Scientist: How does a small helical binder grip a surface where greasy side chains lie right beside charged and polar ones? The target is the manganese transport regulator from Thermoprotei.

Its sequence is MVRKRCEEYLEAIYGMIVSGENPGIRKLARVLGVKPSSVVEYLRKMCEQGYIIYEQGGKINLTARGFRIAQEICRRHKLIKDFLIEIGVPEEIAEKDACYIEHGIHEVTLAKLEEFLEKKFLRTK

The starting minibinder is SPNVLDKESRDIILEMAEKVEDAPAEGNGKSDIAQIALEAYEKLAKANEGKKSSYLNQLMAQALKDAIKYFKAAGEKEAAEVVLKQLKELEKSQ

Modelled complex:
Amino acid sequence: MVRKRCEEYLEAIYGMIVSGENPGIRKLARVLGVKPSSVVEYLRKMCEQGYIIYEQGGKINLTARGFRIAQEICRRHKLIKDFLIEIGVPEEIAEKDACYIEHGIHEVTLAKLEEFLEKKFLRTK
Amino acid sequence: SPNVLDKESRDIILEMAEKVEDAPAEGNGKSDIAQIALEAYEKLAKANEGKKSSYLNQLMAQALKDAIKYFKAAGEKEAAEVVLKQLKELEKSQ
């Protein structure tokens, strides 16, 4: 339902908001590897779809709906990355692969990854 | 501490998304949805008390706007007007 490109924007905005930074067009363009004009155009679409609050000279925040979607994507990212590290993938590569996988993975697969990690964590305690 | 959005605030936002932002316009009674929106406002306001987060203020305003919308849809004009006054006070304090 939510497109991969939209999820990438939501994830980036979420990371800034959670860490106490102010989302900005130039920061987003830098993080996402696109031109500032592309960011402005896409943010307007996201605002129309109810994912962000975008007004008053470029102030950018998530709606509660946008926040929930972004938090879920970040949860997926962490889960996939942790699994890849656990099976021996170097952290830098695990990060890149998690970024690629997080938008296309099915919930049943994520549930099995989470179950695996929980069992492993309990054994190593 | 820093401007980091803490776990309590994040949990409140997620609850708001589930209960208010996603609630259908017709369903469990429009007055009940308006009350849920007011509860979300109160939780957000408490979480923002010492923080003064502009983001939480925006979500507080959205919760009040939702409550007004649903009180009006329920025909509760007096309740809607009380909440509207509250929203105007919130927006003035910014």

Colleague: It has to cover the hydrophobic parts while leaving the polar groups with partners or water. The binder's N-terminal loop lies along target Val18, its first helix crosses target Ala64, Phe67 and Arg68, and its third helix meets the target strand carrying Asn61. All structures and binding outcomes here are computed predictions, not measurements.

Scientist: With the starting design as the incumbent, what happens if the binder takes arginine 10 to methionine, isoleucine 13 to methionine and glutamate 21 to tryptophan?

Colleague: The modelled interface deteriorates sharply, and the mutant has no reliable placement. In the incumbent, Arg10 rests on target Val18 and Phe67, Ile13 on Ala64 and Phe67, and Glu21 on Ala64. The three replacements cannot be judged separately.

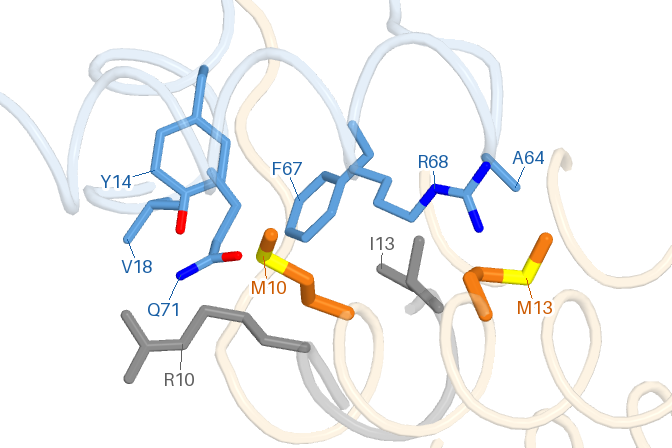
Arginine 10 and isoleucine 13 to methionine near target Val18, Ala64 and Phe67, with old side chains gray, new ones orange and target residues blue. Here and below, any dashes link polar atoms that lie close in one sampled model; the description keeps to bonds found in a majority of the models.

Scientist: What about isoleucine 13 to leucine with leucine 14 to phenylalanine?

Colleague: The predicted effect is strongly negative, with no dependable pose. Both original residues touch target Phe67, and Leu14 also reaches Arg68 and Gln71. The replacements remain hydrophobic, so shape may matter here.

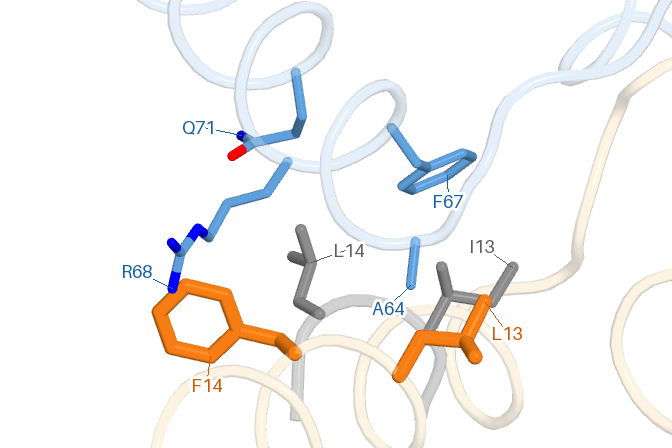
Isoleucine 13 to leucine and leucine 14 to phenylalanine near target Ala64, Phe67 and Arg68.

Scientist: And glutamine 58 to serine, alone?

Colleague: The modelled interface deteriorates badly. Gln58 lies against target Ile53 and hydrogen-bonds to Asn61. Serine is shorter, but without a credible pose its contacts are unknown.

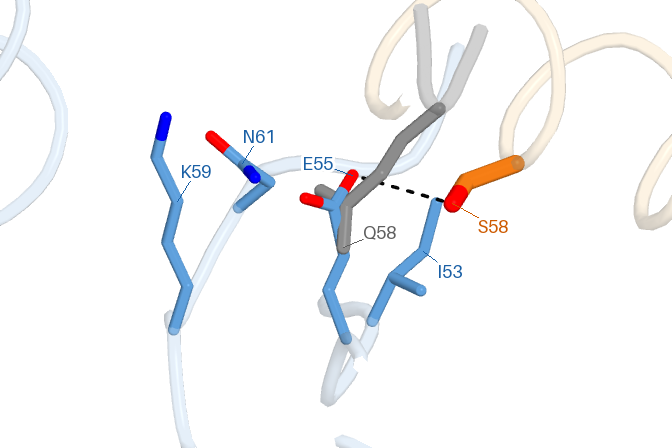
Glutamine 58 to serine beside target Ile53 and Asn61.

Scientist: In the loop, how does leucine 5 to arginine fare?

Colleague: It has a large negative predicted effect, leaving the binder's position uncertain. Leu5 covers target Val18 and Phe67 while forming a backbone hydrogen bond with Val18. A charged group probably suits that greasy spot poorly.

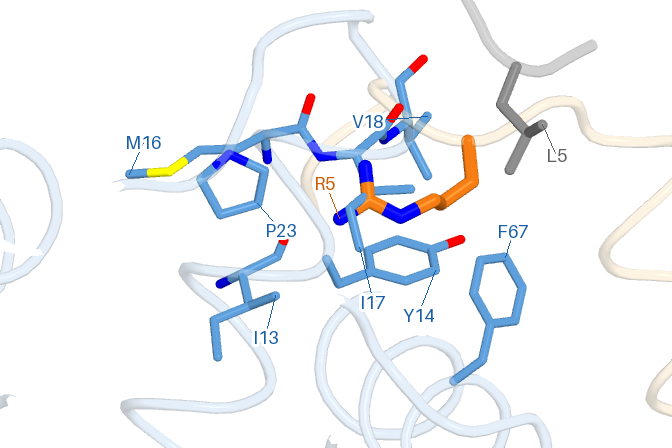
Leucine 5 to arginine near target Ile17, Val18 and Phe67.

Scientist: Suppose we take leucine 5 to phenylalanine, plus alanine 17 to glycine.

Colleague: Again the modelled interface deteriorates steeply, with no convincing pose. A ring might crowd Leu5's niche. Glycine removes the methyl that meets target Ala64 and Arg68, and tends to loosen helices. Either could be responsible.

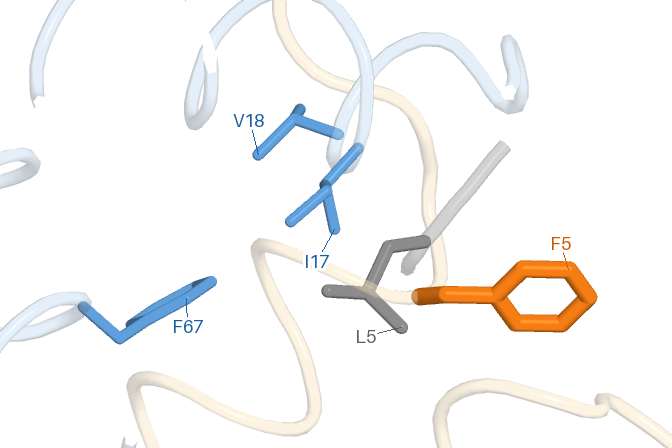
Leucine 5 to phenylalanine near target Val18 and Phe67.

Scientist: What of arginine 10 to lysine, isoleucine 13 to tyrosine and methionine 16 to valine?

Colleague: Their predicted effect is heavily negative, and the docking is unresolved. The original trio spans target Val18, Phe67 and Ala64. Tyrosine adds bulk and valine favors helices less than methionine, but neither is tested alone.

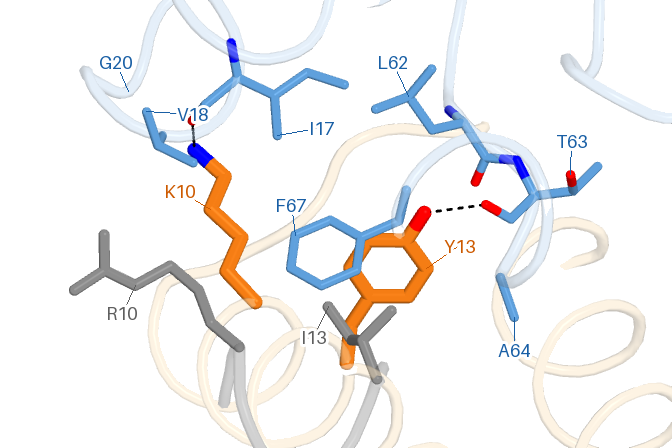
Isoleucine 13 to tyrosine and arginine 10 to lysine near target Val18, Ala64 and Phe67.

Scientist: Consider leucine 14 to glutamine, glutamate 18 to tyrosine and tyrosine 55 to lysine.

Colleague: The modelled interface deteriorates greatly, with no trustworthy arrangement. Tyr55 nestles against target Ile17, Asn61, Leu62 and Phe67, and hydrogen-bonds to the Leu62 backbone. Glu18 only grazes target Arg68. Losing Tyr55's ring and Leu14's hydrophobic contact seems the likelier cost.

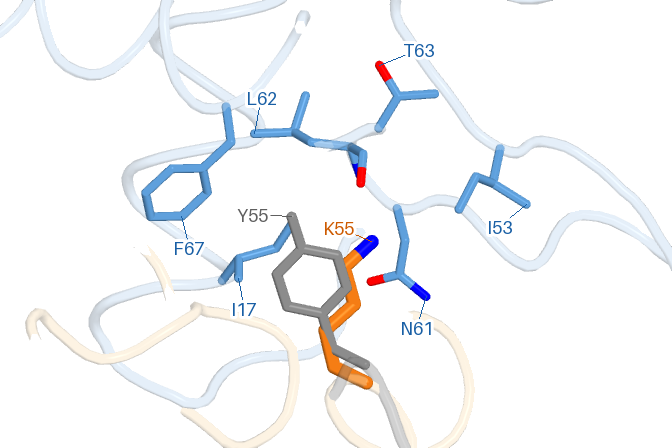
Tyrosine 55 to lysine near target Ile17, Leu62 and Phe67.

Scientist: How about valine 4 to threonine, tyrosine 55 to valine and glutamine 58 to methionine?

Colleague: The predicted effect is very negative, and no pose is secure. Val4 merely brushes the target around Ser19. The other replacements remove the side-chain groups that hydrogen-bond to target Leu62 and Asn61, which may matter more.

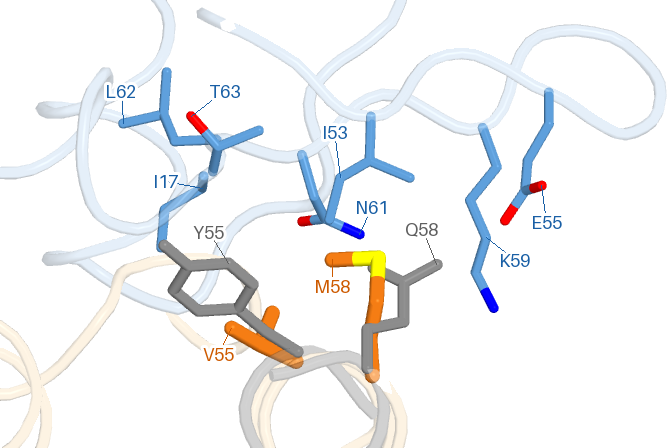
Tyrosine 55 to valine and glutamine 58 to methionine near target Asn61 and Leu62.

Scientist: And tyrosine 55 to phenylalanine with leucine 59 to glutamate?

Colleague: The modelled interface deteriorates severely, without a reliable pose. Phenylalanine keeps the ring but lacks the hydroxyl for target Leu62. Glutamate puts a charge where Leu59 meets target Thr63, so the hydroxyl's worth is not isolated.

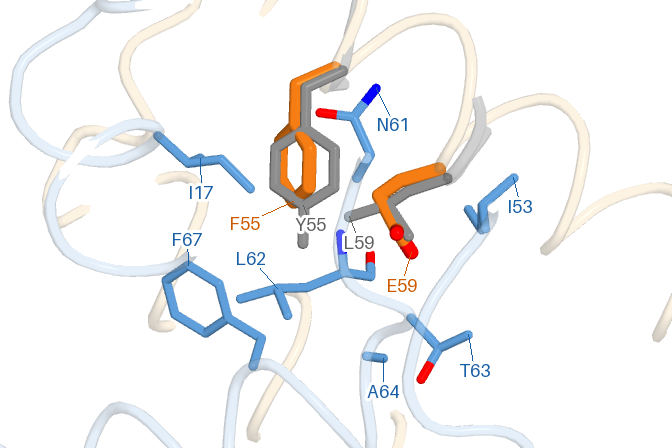
Tyrosine 55 to phenylalanine and leucine 59 to glutamate near target Leu62 and Thr63.

Scientist: What comes of leucine 14 to phenylalanine, glutamate 18 to glutamine and glutamine 58 to serine?

Colleague: A large negative predicted effect, with the placement in doubt. The original residues meet target Phe67, Arg68 and Asn61. Ser58 alone already costs heavily in this background, so we learn little about the others.

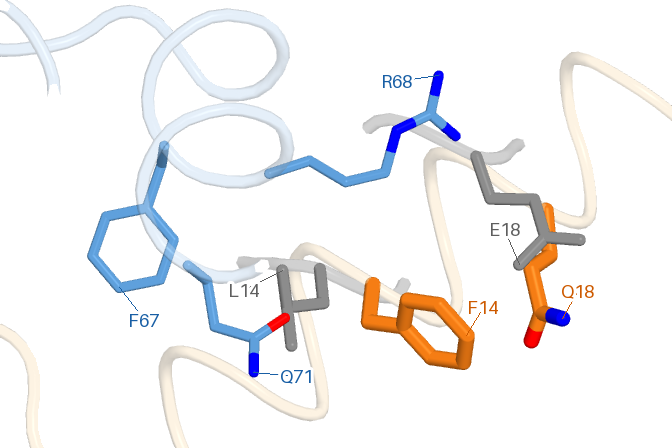
Leucine 14 to phenylalanine and glutamate 18 to glutamine near target Phe67, Arg68 and Gln71.

Scientist: Take methionine 16 to lysine, tyrosine 55 to methionine and glutamine 58 to arginine.

Colleague: The modelled interface deteriorates, and the binder docks differently. Lys16 has no lasting contact where Met16 touched target Ala64. Met55 moves to target Val18, while Arg58 bonds to that residue's backbone and leans on Ser19. These contacts apparently fail to replace the grip around Asn61 and Leu62.

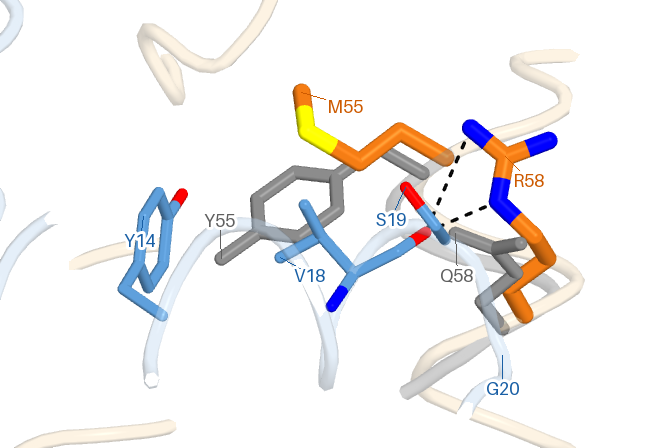
Tyrosine 55 to methionine and glutamine 58 to arginine near target Val18 and Ser19.

Scientist: What does glutamate 21 to lysine do?

Colleague: Its predicted effect is sharply negative, and no clear pose emerges. Glu21 touches target Ala64, close to Arg65 and Arg68, which pair with binder Asp22. A positive charge is plausibly repelled there.

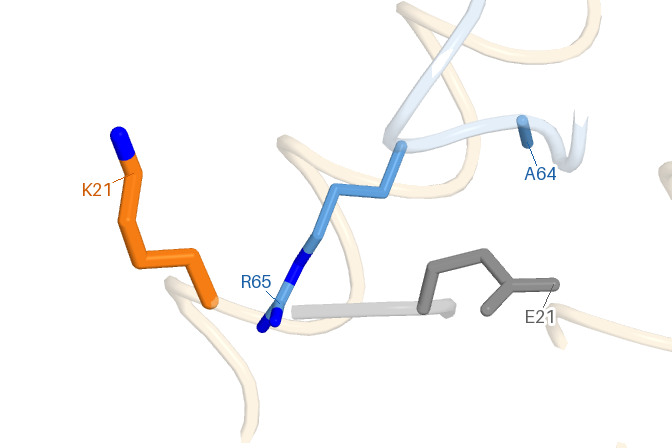
Glutamate 21 to lysine near target Ala64 and Arg65.

Scientist: And arginine 10 to lysine, alone?

Colleague: The modelled interface improves, making this mutant the incumbent. Lys10 keeps target Phe67 but loses Val18. Elsewhere, binder Glu21 gains a hydrogen bond to the target's Ala64 backbone, while Leu5 loses its bond to Val18. That trade does not clearly explain the gain, though it suggests lysine was not the problem in the earlier triple mutant.

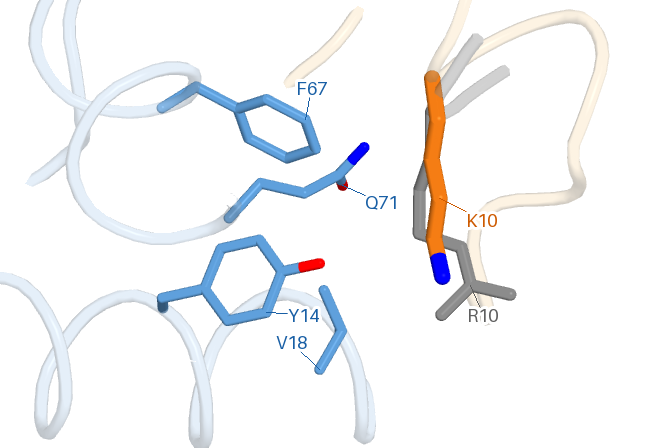
Arginine 10 to lysine beside target Val18 and Phe67.

Scientist: Building on Lys10, what about methionine 16 to tyrosine with glutamine 58 to serine?

Colleague: The predicted effect is positive, and both replacements join the incumbent. Tyr16 retains the contact with target Ala64. Ser58 hydrogen-bonds to target Glu55 as well as Asn61, and binder Gln62 takes over Ile53. Binder Glu21 gives up its contacts with target Ala64 and Arg65 for a salt bridge to Arg68. Serine fared badly before, so its value seems to depend on Lys10, Tyr16 or both.

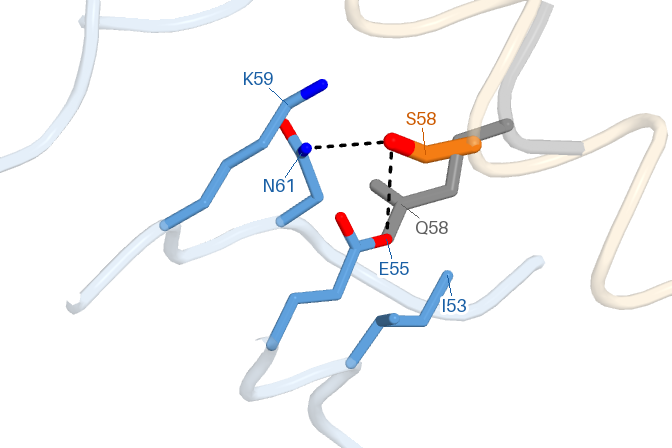
Glutamine 58 to serine beside target Glu55 and Asn61.

Scientist: Now valine 4 to serine, aspartate 32 to glutamate and serine 58 to glutamine?

Colleague: The modelled interface deteriorates drastically, with no firm placement. Val4 hardly meets the target, and Asp32 has no persistent contact. Removing Ser58's bonds to target Glu55 and Asn61 is a possible cause, though glutamine served in the starting design.

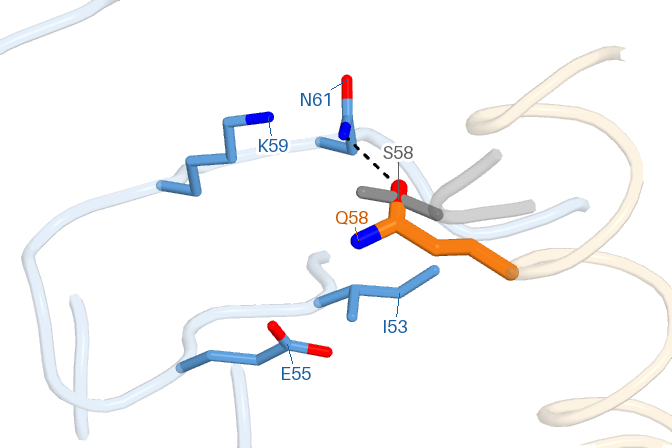
Serine 58 to glutamine near target Glu55 and Asn61.

Scientist: How do valine 4 to threonine and glutamate 18 to leucine fare?

Colleague: Together they have a strongly negative predicted effect and no dependable pose. Glu18 now rests against target Arg68, where leucine offers no polar partner. Threonine also makes a lightly touching loop residue more polar, so the cause stays open.

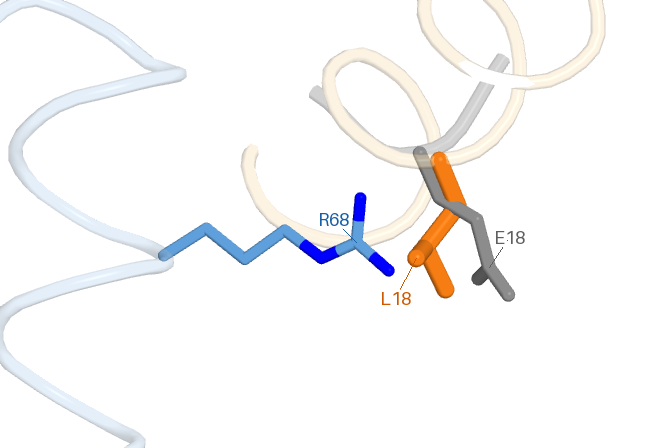
Glutamate 18 to leucine near target Arg68.

Scientist: What about valine 4 to alanine, serine 31 to alanine and alanine 37 to serine?

Colleague: The modelled interface improves, and all three are carried forward. Ala4 settles against target Ser19, which valine only skimmed, perhaps because a smaller side chain lets the loop approach. Binder positions 31 and 37 make no stable target contact before or after, but could contribute through the fold.

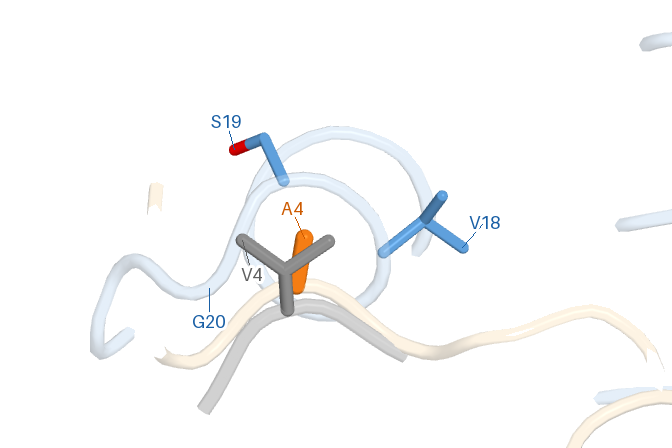
Valine 4 to alanine beside target Val18, Ser19 and Gly20.

Scientist: And tyrosine 55 to tryptophan?

Colleague: The predicted effect is markedly negative. Trp55 still touches target Ile17 and Asn61, but loses Phe67 and Leu62, including the hydrogen bond. Binder Ala4 and Leu5 also release target Ser19 and Val18. The larger ring seems to fit poorly and disturb the loop.

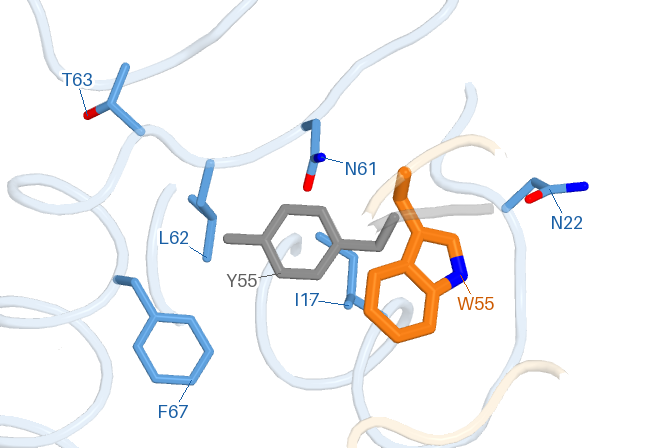
Tyrosine 55 to tryptophan near target Ile17, Asn61, Leu62 and Phe67.

Scientist: What happens with glutamate 18 to glutamine?

Colleague: The modelled interface is essentially unchanged, so the incumbent stays. Gln18 hydrogen-bonds to target Arg68, where glutamate rested against it. The negative charge appears dispensable here.

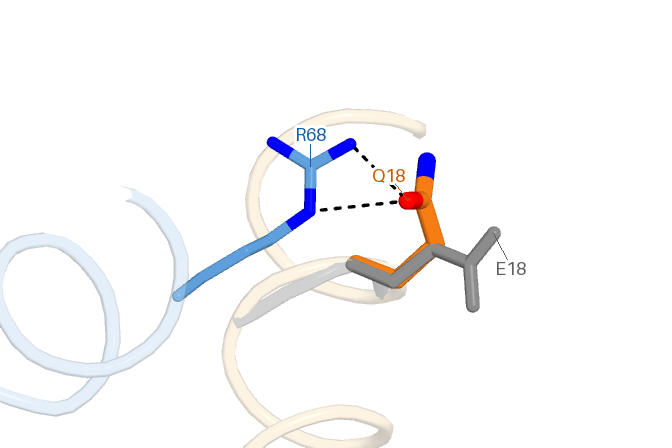
Glutamate 18 to glutamine beside target Arg68.

Scientist: Which design is best overall?

Colleague: The incumbent carrying Ala4, Lys10, Tyr16, Ala31, Ser37 and Ser58. Its predicted interface is confident and far better than the starting one.

Its sequence is SPNALDKESKDIILEYAEKVEDAPAEGNGKADIAQISLEAYEKLAKANEGKKSSYLNSLMAQALKDAIKYFKAAGEKEAAEVVLKQLKELEKSQ

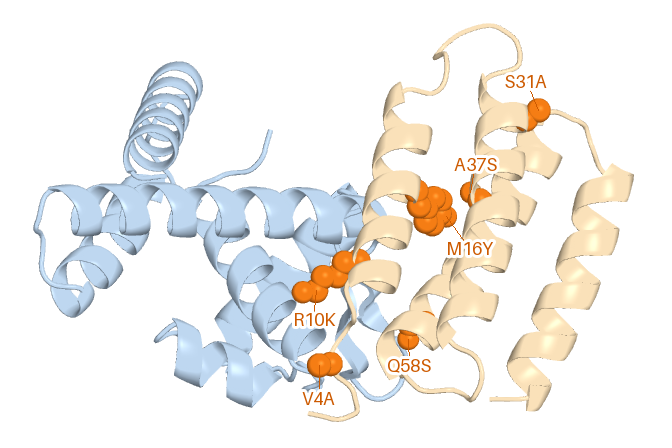
The final complex, with the target pale blue, the binder pale orange and side chains that differ from the start as orange spheres.

Scientist: So what does this target want from a binder?

Colleague: The predictions favor closely fitted hydrocarbon around target Val18, Ala64 and Phe67, supplied by binder Leu5, Ile13, Leu14, Ala17 and the stem of Lys10. They favor tyrosine at binder position 55, its ring against target Ile17 and Phe67 and its hydroxyl reaching the Leu62 backbone, with Leu59 alongside on target Thr63.

At the edges, they favor binder Glu21 opposite target Arg68, and either glutamate or glutamine at position 18. Small Ala4 and Ser58 suit the final design, though both arrive with other replacements, and Ser58 is supported only alongside Lys10 and Tyr16. The clearest things to avoid are arginine in Leu5's hydrophobic niche, lysine at position 21 beside the target's arginines, and the bulk of tryptophan at position 55.